# Changing a nanobody against a DUF2187 domain-containing protein

The target is a DUF2187 domain-containing protein: MPKLKVGDMVEIQDRAGAEQYTTEGQHCLVIETGTVFMNGDGQFLQTLRLQDPCGDEFFILSRQVKLIKNGGMNK

The starting binder is a nanobody, numbered sequentially along its chain: QVQLQESGGGLVMTGGSLRLSCAVSGRTRSIFFAAWFRQAPGKEREFVSGMLVQQEIGYSADSVKDRFTISRDKTKNTVYLQMNSLKPEDTAVYYCAARTRAIDSLLLDPEEYDYWGQGTQVTVSS

A model of the two together, with the target as the first chain:
């Protein structure tokens, strides 16, 4: 499955942790991506900063969204 | 800008408990990950516990994970470190730190954090 990248459009599937900022079904732009180790034992969390249509930003995990539009190669 | 201020340190007997607080002010919405580090005399600053602030997913270093728990209160913009079953080896200055970028990082590394508090002393006596 392709990794999410900056420029992708995603749909929120699970807003847990971001309840103040978004709702399920909302379309958002990926503006930052990362992978973090939480405990040093090799567990990875894939993380995103998203921007909603109003320009507001919030953090979410990649497993909480689905890709709806690829951002293209040359962005 | 983000400002961090620790409190709750002090002197406690072995086996005792303390709760450290980190008051967060400024652009608090920009914080991706918050962590506690500690530095004992003659030692390097080491990771103690941290969390993805918005998802409230926390983790503590193996050496303390049965005794220390990170948490937060969204309404107070405060991050806590609950320290139980304290040992003399836990004696250190404890620092609160924040990272605002979600880009790949080694969150155990102090150099990955953008903002730091001034520290609070915890002393555990026999």
């Amino acid at each position: 499955m392709p990794k999410l990248k900056v420029g992708d459009m995603v749909e929120i599937q699970d807003r847990a942790g971001a309840e103040q900022y978004t709702t399920e079904g909302q379309h958002c732009l990926v503006i930052e991506t990362g992978t973090v180790f939480m405990n040093g034992d090799g567990q990875f969390l894939q993380t995103l900063r998203l921007q909603d249509p109003c320009g507001d930003e919030f953090f979410i995990l990649s497993r909480q969204v689905k890709l709806i539009k690829n951002g293209g190669m040359n962005k | 800008q983000v400002q961090l201020q620790e409190s709750g340190g002090g002197l406690v007997m072995t086996g005792g408990s303390l709760r450290l607080s980190c008051a967060v002010s400024g652009r608090t919405r920009s914080i991706f990950f918050a962590a506690w580090f500690r530095q004992a005399p003659g030692k390097e600053r080491e990771f103690v516990s941290g969390m993805l602030v918005q998802q409230e997913i926390g983790y503590s270093a193996d050496s303390v994970k049965d005794r220390f728990t990170i948490s937060r209160d969204k309404t107070k913009n405060t991050v806590y470190l609950q320290m139980n079953s304290l040992k003399p080896e836990d004696t250190a200055v404890y620092y609160c730190a924040a990272r605002t970028r979600a880009i790949d990082s080694l969150l155990l590394d102090p150099e990955e954090y953008d903002y730091w508090g001034q520290g609070t002393q915890v002393t555990v006596s026999s």

Every structure and outcome here is a computed prediction, with no laboratory measurement behind it.

## Variant 1: I31K

The starting design is the current lead. Its I31, in CDR1, only grazes target F59, and the change replaces this hydrophobic side chain with a long, positively charged one.

Under I31K, interaction with the target is predicted to be strongly disfavoured. The variant has no reliable placement on the target, so its contacts cannot be read. Lysine may suit the aromatic surroundings poorly, or isoleucine may help shape the loop. The current lead stays.

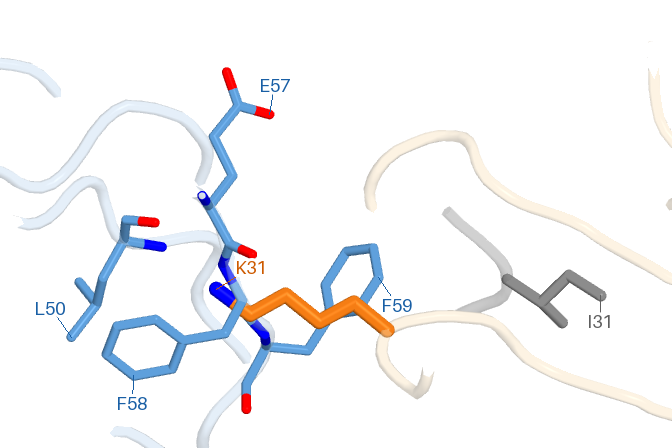
I31K laid onto the earlier design's pose near target L50, E57, F58 and F59, with the old side chain gray, the new one orange and the target's residues blue. The close-ups each come from a single predicted structure, whose polar contacts are dashed; the discussion ignores those that don't recur across predictions.

## Variant 2: L52Y, Y59T and R101H

In the binder's CDR2, L52 rests against target M38 and T47, and Y59 against target M38 and N39. In CDR3, R101 forms a salt bridge with target E32.

For the binder carrying these changes, predicted association is heavily disfavoured relative to the current lead. No dependable complex emerges. Tyrosine may crowd position 52, threonine offers less surface at 59, and a mostly neutral histidine is a poor partner for glutamate, but these effects cannot be separated. None of the changes is kept.

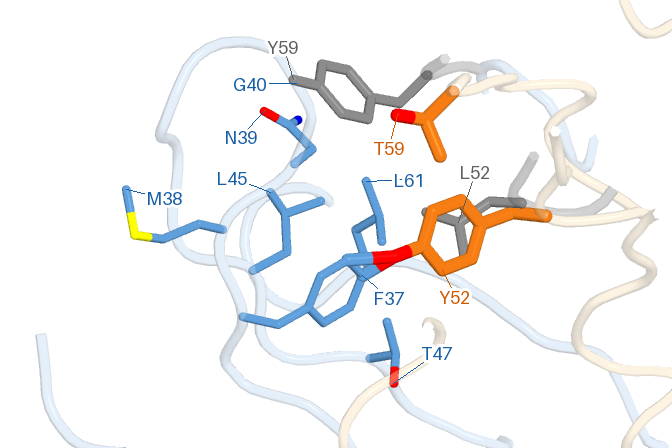
L52Y and Y59T, with target F37, M38, N39, T47 and L61.

## Variant 3: F32Q, A102E and S105N

Binder F32, in CDR1, lies against target V36, T47 and F59. In CDR3, A102 touches target E32 and F59, and its backbone hydrogen-bonds to E32 and to the backbone of target G34. Binder S105 just reaches target T35.

When it comes to this combination, modelled binding gets much worse, and the binder's position is uncertain. Glutamine gives up an aromatic ring on a largely nonpolar patch, while the new glutamate would sit beside the like charge of target E32. Either could contribute, as could S105N. The current lead stands.

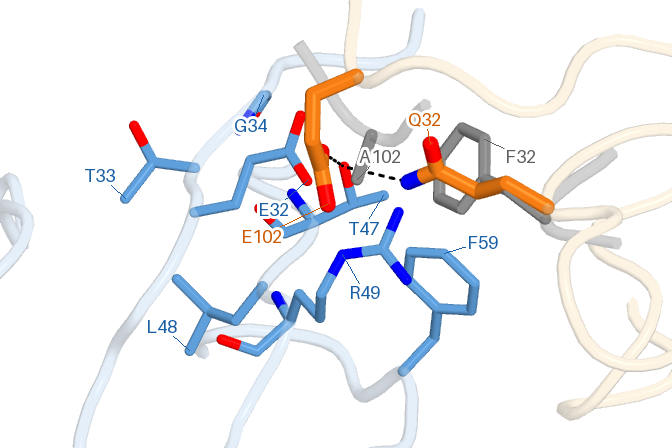
A102E and F32Q, with target E32, G34, T47, R49 and F59.

## Variant 4: I57L, R101Y and D104G

Binder I57, in CDR2, contacts target M38, and R101 pairs with target E32. In CDR3, D104 lies along target G34 and T35 and hydrogen-bonds to the T35 backbone.

Carrying these changes, the binder is predicted to be severely impaired in binding, with no trustworthy docked arrangement. Tyrosine cannot form the salt bridge, and glycine removes a side chain while loosening the loop. These seem likelier causes than the conservative I57L, although none is isolated. All are set aside.

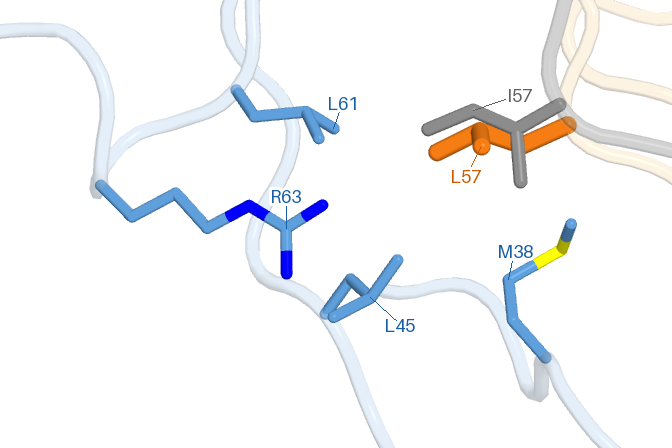
I57L, with target M38, L45, L61 and R63.

## Variant 5: D104T

Here binder D104 changes alone. The aspartate that meets target G34 and T35, and bonds to the latter's backbone, becomes a neutral, branched threonine.

Where D104T is made, computed affinity drops sharply, and the binder again finds no convincing placement. The carboxylate's reach and ability to accept hydrogen bonds probably help hold CDR3 against this target strand. That reading also fits the combination containing D104G. Aspartate is retained.

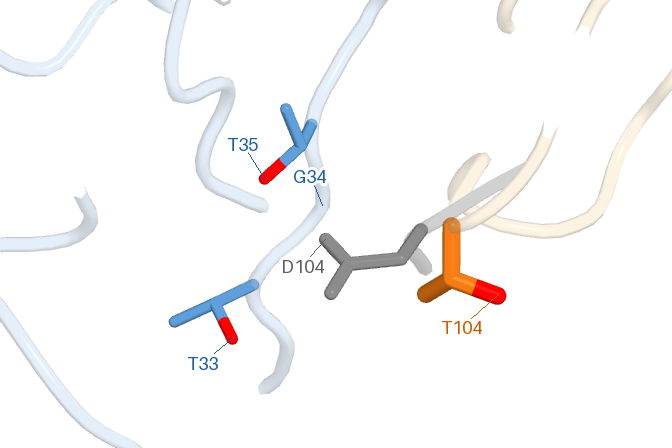
D104T, with target T33, G34 and T35.

## Variant 6: R99L

Binder R99, near the start of CDR3, has no persistent contact with the target. Leucine removes its charge and shortens the side chain.

According to the modelling, R99L increases binding to the target. Leucine makes no lasting contact either, but other contacts rearrange. Binder I103 gains a main-chain hydrogen bond with target T35, D104 gains a further bond to T35, and binder I57 reaches target L45. Meanwhile, binder A102 loses its bond to target G34, I103 leaves target E32, and D104 leaves G34.

The effect is presumably indirect, perhaps through how CDR3 settles in this particular sequence. The R99L variant becomes the current lead.

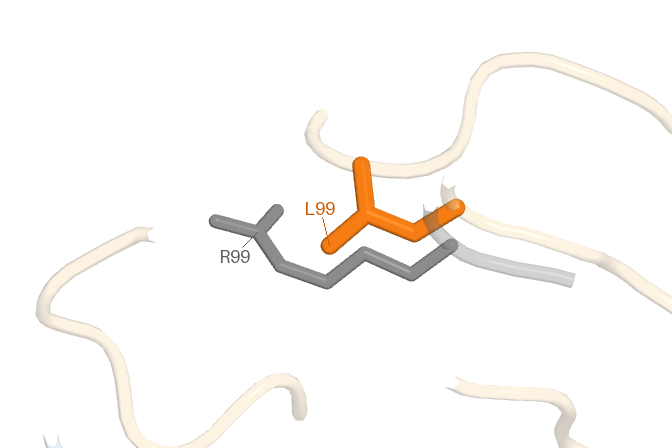
R99L, with no target residue close enough to be drawn.

## Variant 7: A102P

In the current lead, binder A102 touches target E32 and hydrogen-bonds to it through the backbone.

Under A102P, interaction with the target is expected to be disfavoured. Proline contacts target E32 and F59, but the hydrogen bond disappears, and binder I57 loses target L45. Proline has no backbone NH to donate and restricts the loop's shape, which plausibly outweighs its added packing. Alanine stays.

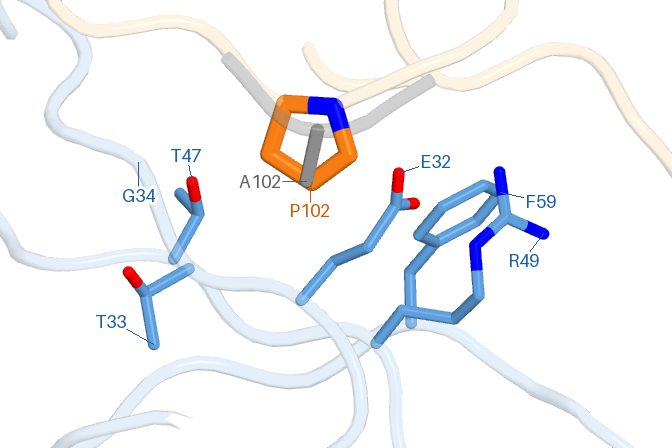
A102P, with target E32, G34, T47, R49 and F59.

## Variant 8: S105I

Binder S105 now shares a backbone-to-backbone hydrogen bond with target T35. The change puts a larger, branched hydrophobic residue in its place.

For the binder carrying S105I, modelled association is less favourable than for the current lead. Isoleucine only brushes target T35 and F37, and the bonds from binder positions 103 and 105 to T35 both vanish. Binder A102 regains its bond to target G34, while binder L52 and I57 lose target T47 and L45, respectively. The extra bulk seems to disturb the pairing of the backbones with little in return. Serine is kept.

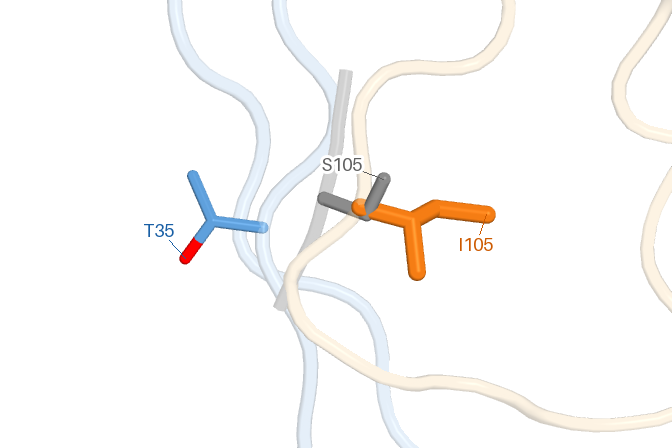
S105I, with target T35.

## Variant 9: S30P, L52T and Q55L

Binder S30, in CDR1, makes only glancing contact with target F59. In CDR2, L52 touches target T47, while Q55 hydrogen-bonds to the backbone of target F59 and lies against target I60 and L61.

With these changes together, predicted binding gets better. Binder P30 sits against target E57 and F59, and its backbone hydrogen-bonds to target R49. Binder T52 meets target V36. Binder L55 gives up the glutamine's hydrogen bond but covers target G17, F59, I60 and L61.

Elsewhere, binder R29 leaves target Y21, gains a salt bridge with target E32 and lies against target R49 despite their like charges. Binder I57 loses target L45, and binder Y59 loses target M38.

Leucine appears well matched to its nonpolar patch, and proline may steady CDR1, but no change can be credited individually. All three join R99L in the current lead.

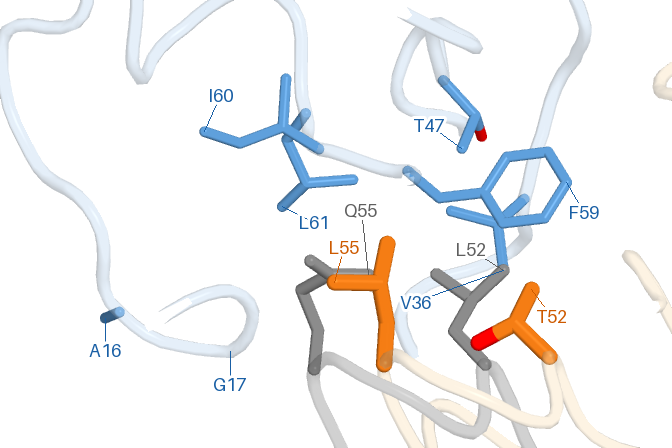
Q55L and L52T, with target G17, V36, T47, F59, I60 and L61.

## Variant 10: A102M

In the current lead, binder A102 engages the target through its backbone hydrogen bond to E32. Methionine adds a long, flexible, nonpolar side chain.

Carrying A102M, the binder is essentially unchanged in predicted binding. Methionine keeps the bond and spreads across target E32, T33, G34, T47, L48, R49 and F59. However, binder R29 loses its salt bridge with target E32, binder I103 its bond with target T35, and binder D104 its contact with target G34. The gains and losses apparently cancel, so a wider footprint need not mean a better design. The current lead remains.

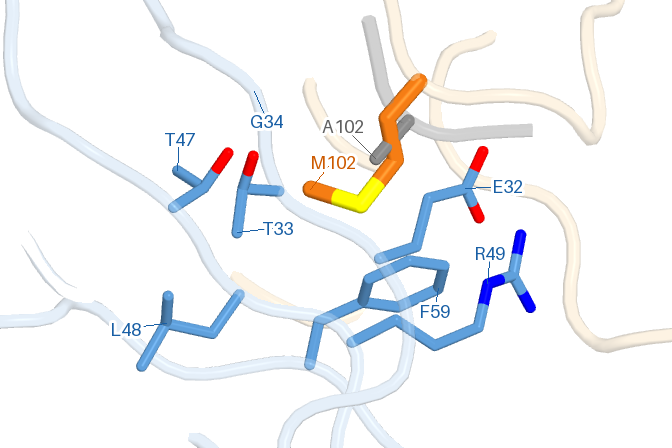
A102M, with target E32, T33, G34, T47, L48, R49 and F59.

## Variant 11: L106K

Binder L106, in CDR3, rests on the ring of target F44 in the current lead.

Where L106K is made, expected affinity falls steeply. Lysine holds no consistent contact with the target. Its charged tip probably favours water, leaving the aromatic surface without the compact hydrophobic partner that leucine supplies. The change is dropped.

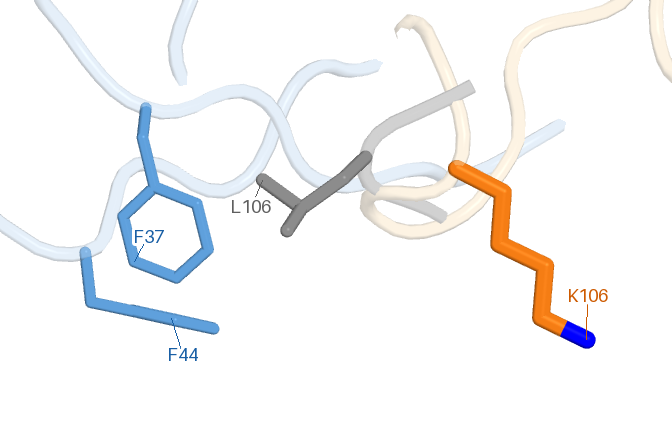
L106K, with target F37 and F44.

## Variant 12: Y59T

This change, earlier part of a combination, now appears alone. Binder Y59 lies against target F37 in the current lead.

According to the modelling, Y59T decreases binding. Threonine contacts target M38 instead. Binder T52 and I57 both lose target V36, and binder D104 loses target G34. In exchange, binder F32 reaches V36, I57 reaches target L45, and binder S105 bonds to the backbone of target T35.

The short side chain probably cannot replace the contact between aromatic rings. It may also have contributed to variant 2's result, though the background differs. Tyrosine stays.

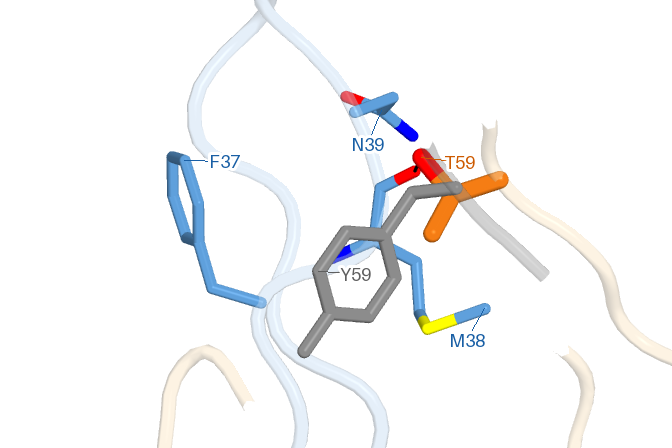
Y59T, with target F37, M38 and N39.

## Variant 13: L106W

Binder L106, the partner of target F44, now becomes a much larger aromatic residue.

Under L106W, interaction is predicted to be strongly disfavoured. The binder shifts on the target, and tryptophan lies against target F37 and N39 instead of F44. Binder Y59 moves from target F37 to M38, and binder T52 and I57 lose target V36. New contacts, binder F32 with V36 and a main-chain bond from binder S105 to F37, do not compensate.

Taken with L106K, this suggests that the site needs the right size as well as hydrophobic character. Leucine is retained.

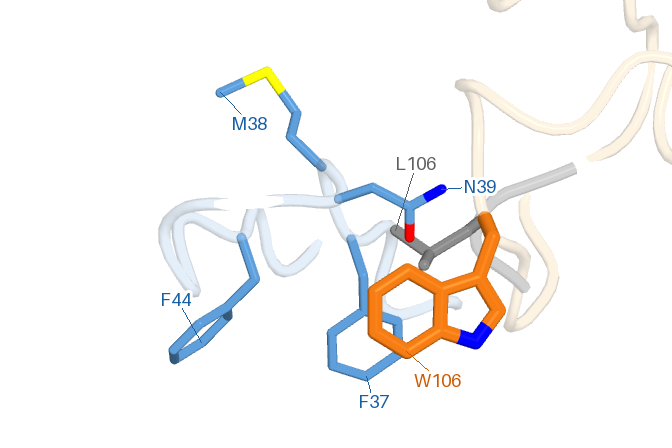
L106W, with target F37, M38, N39 and F44.

## Variant 14: L99R

Binder L99 has no sustained target contact. This change restores the original arginine, now alongside P30, T52 and L55.

For the binder carrying L99R, computed association is favoured over the current lead. Arginine still makes no lasting contact itself, but binder R101 gains a salt bridge with target E32.

Opposite changes at position 99 have thus each helped, in different backgrounds. Its contacts do not explain this, and an indirect effect on CDR3 that depends on the rest of the binder is one possibility. This variant becomes the current lead.

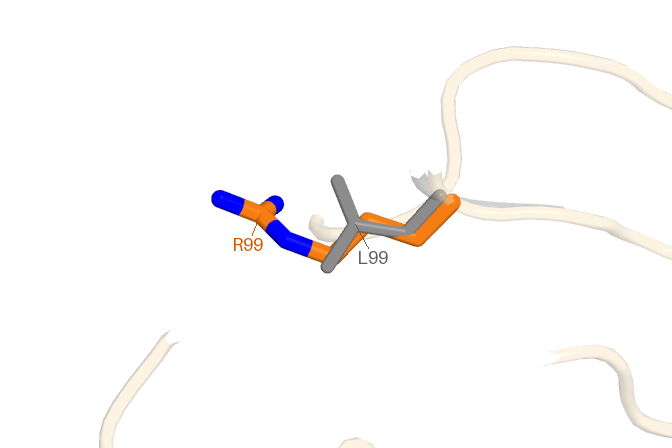
L99R, with no target residue near enough to appear.

## Variant 15: A102N

Binder A102 still hydrogen-bonds to target E32 through its backbone. Asparagine introduces a polar amide.

When it comes to A102N, modelled binding gets worse. Asparagine preserves that bond, touches target E32 and F59, and hydrogen-bonds to target T47. Binder Y59 also gains a bond to the backbone of target F37. Yet binder T52 loses target V36, and binder L55 loses target G17 and I60.

Accommodating the amide may cost CDR2 some packing. As with proline and methionine here, added local contact comes with losses elsewhere. Alanine is kept.

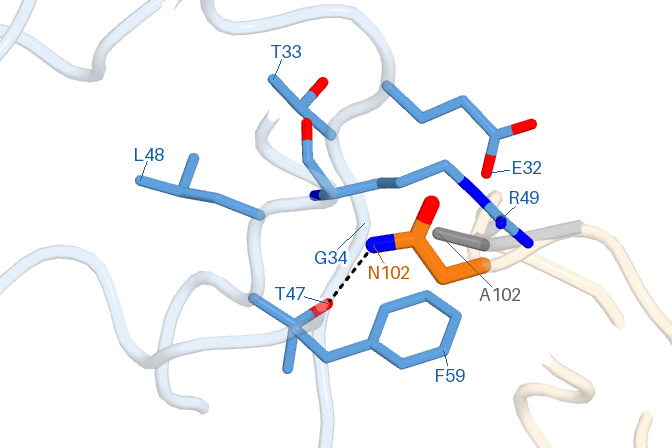
A102N, with target E32, G34, T47, R49 and F59.

## Variant 16: L55R, I57F and I103V

Binder L55 covers target G17, F59, I60 and L61, and binder I57 contacts target V36, M38 and L61. Binder I103 shares a main-chain hydrogen bond with target T35.

Carrying these changes, the binder is predicted to be greatly impaired in binding, and no reliable complex is obtained. Arginine would bring charge onto a nonpolar patch and phenylalanine could crowd its neighbours, whereas valine could in principle keep the backbone bond. Their separate effects are unknown, and none is carried forward.

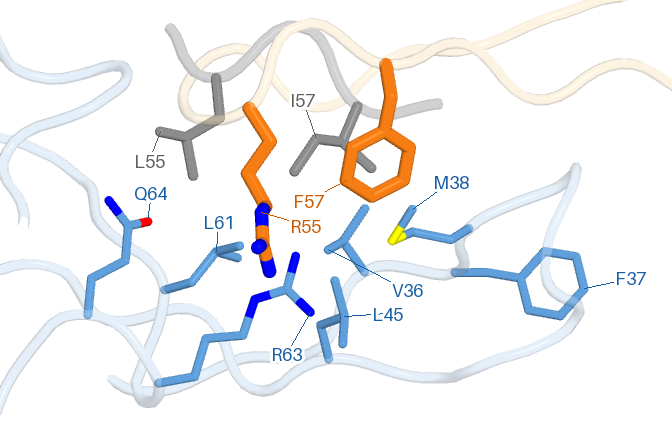
L55R and I57F laid onto the earlier design's pose, with target V36, M38, L45, L61 and R63.

## The final design

The best design overall is variant 14: QVQLQESGGGLVMTGGSLRLSCAVSGRTRPIFFAAWFRQAPGKEREFVSGMTVQLEIGYSADSVKDRFTISRDKTKNTVYLQMNSLKPEDTAVYYCAARTRAIDSLLLDPEEYDYWGQGTQVTVSS

It differs from the start by S30P, L52T and Q55L, since position 99 has returned to arginine. Its predicted binding is far better than the starting design's, and its interface is modelled with confidence.

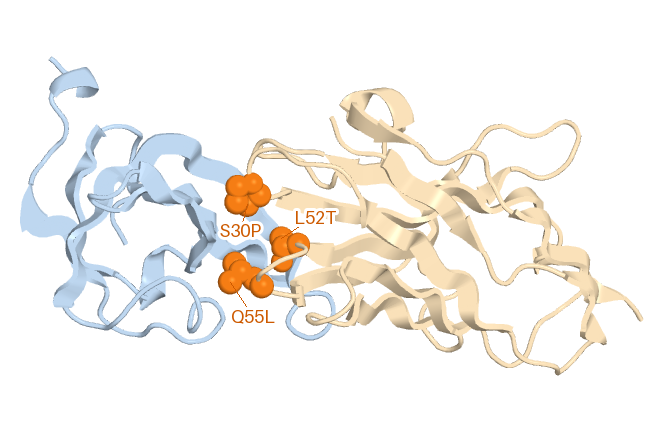
The whole final complex, with the target pale blue, the binder pale orange and the side chains that differ from the start as orange spheres.

## What this target wants from a binder

The predictions favour a CDR3 that lies closely along the target strand from E32 to T35. Binder A102 and I103 supply backbone hydrogen bonds, D104 bonds to target T35, and S105 is preferred over isoleucine. Alanine suffices at binder position 102, where methionine brings no net gain. The target's acidic residues are met by arginines, with binder R101 pairing with E32 and binder R29 with E32 and E57, although their individual value is untested.

On the target's hydrophobic surface, the predictions favour side chains of matched size. Binder L106 meets target F37 and F44, and aromatic binder Y59 also meets F37. Binder F32 covers target T47 and F59, while binder I57 covers target V36, M38 and L61. Binder P30, T52 and L55 are favoured as a set, reaching target V36 and the stretch from E57 to L61.

The changes to avoid, on these predictions, are lysine at binder position 31, threonine at 59 or 104, proline or asparagine at 102, isoleucine at 105, and lysine or tryptophan at 106. Extra contacts at one position count for little if they displace others, and a position without target contact, such as 99, needs judging afresh whenever the rest of the binder changes.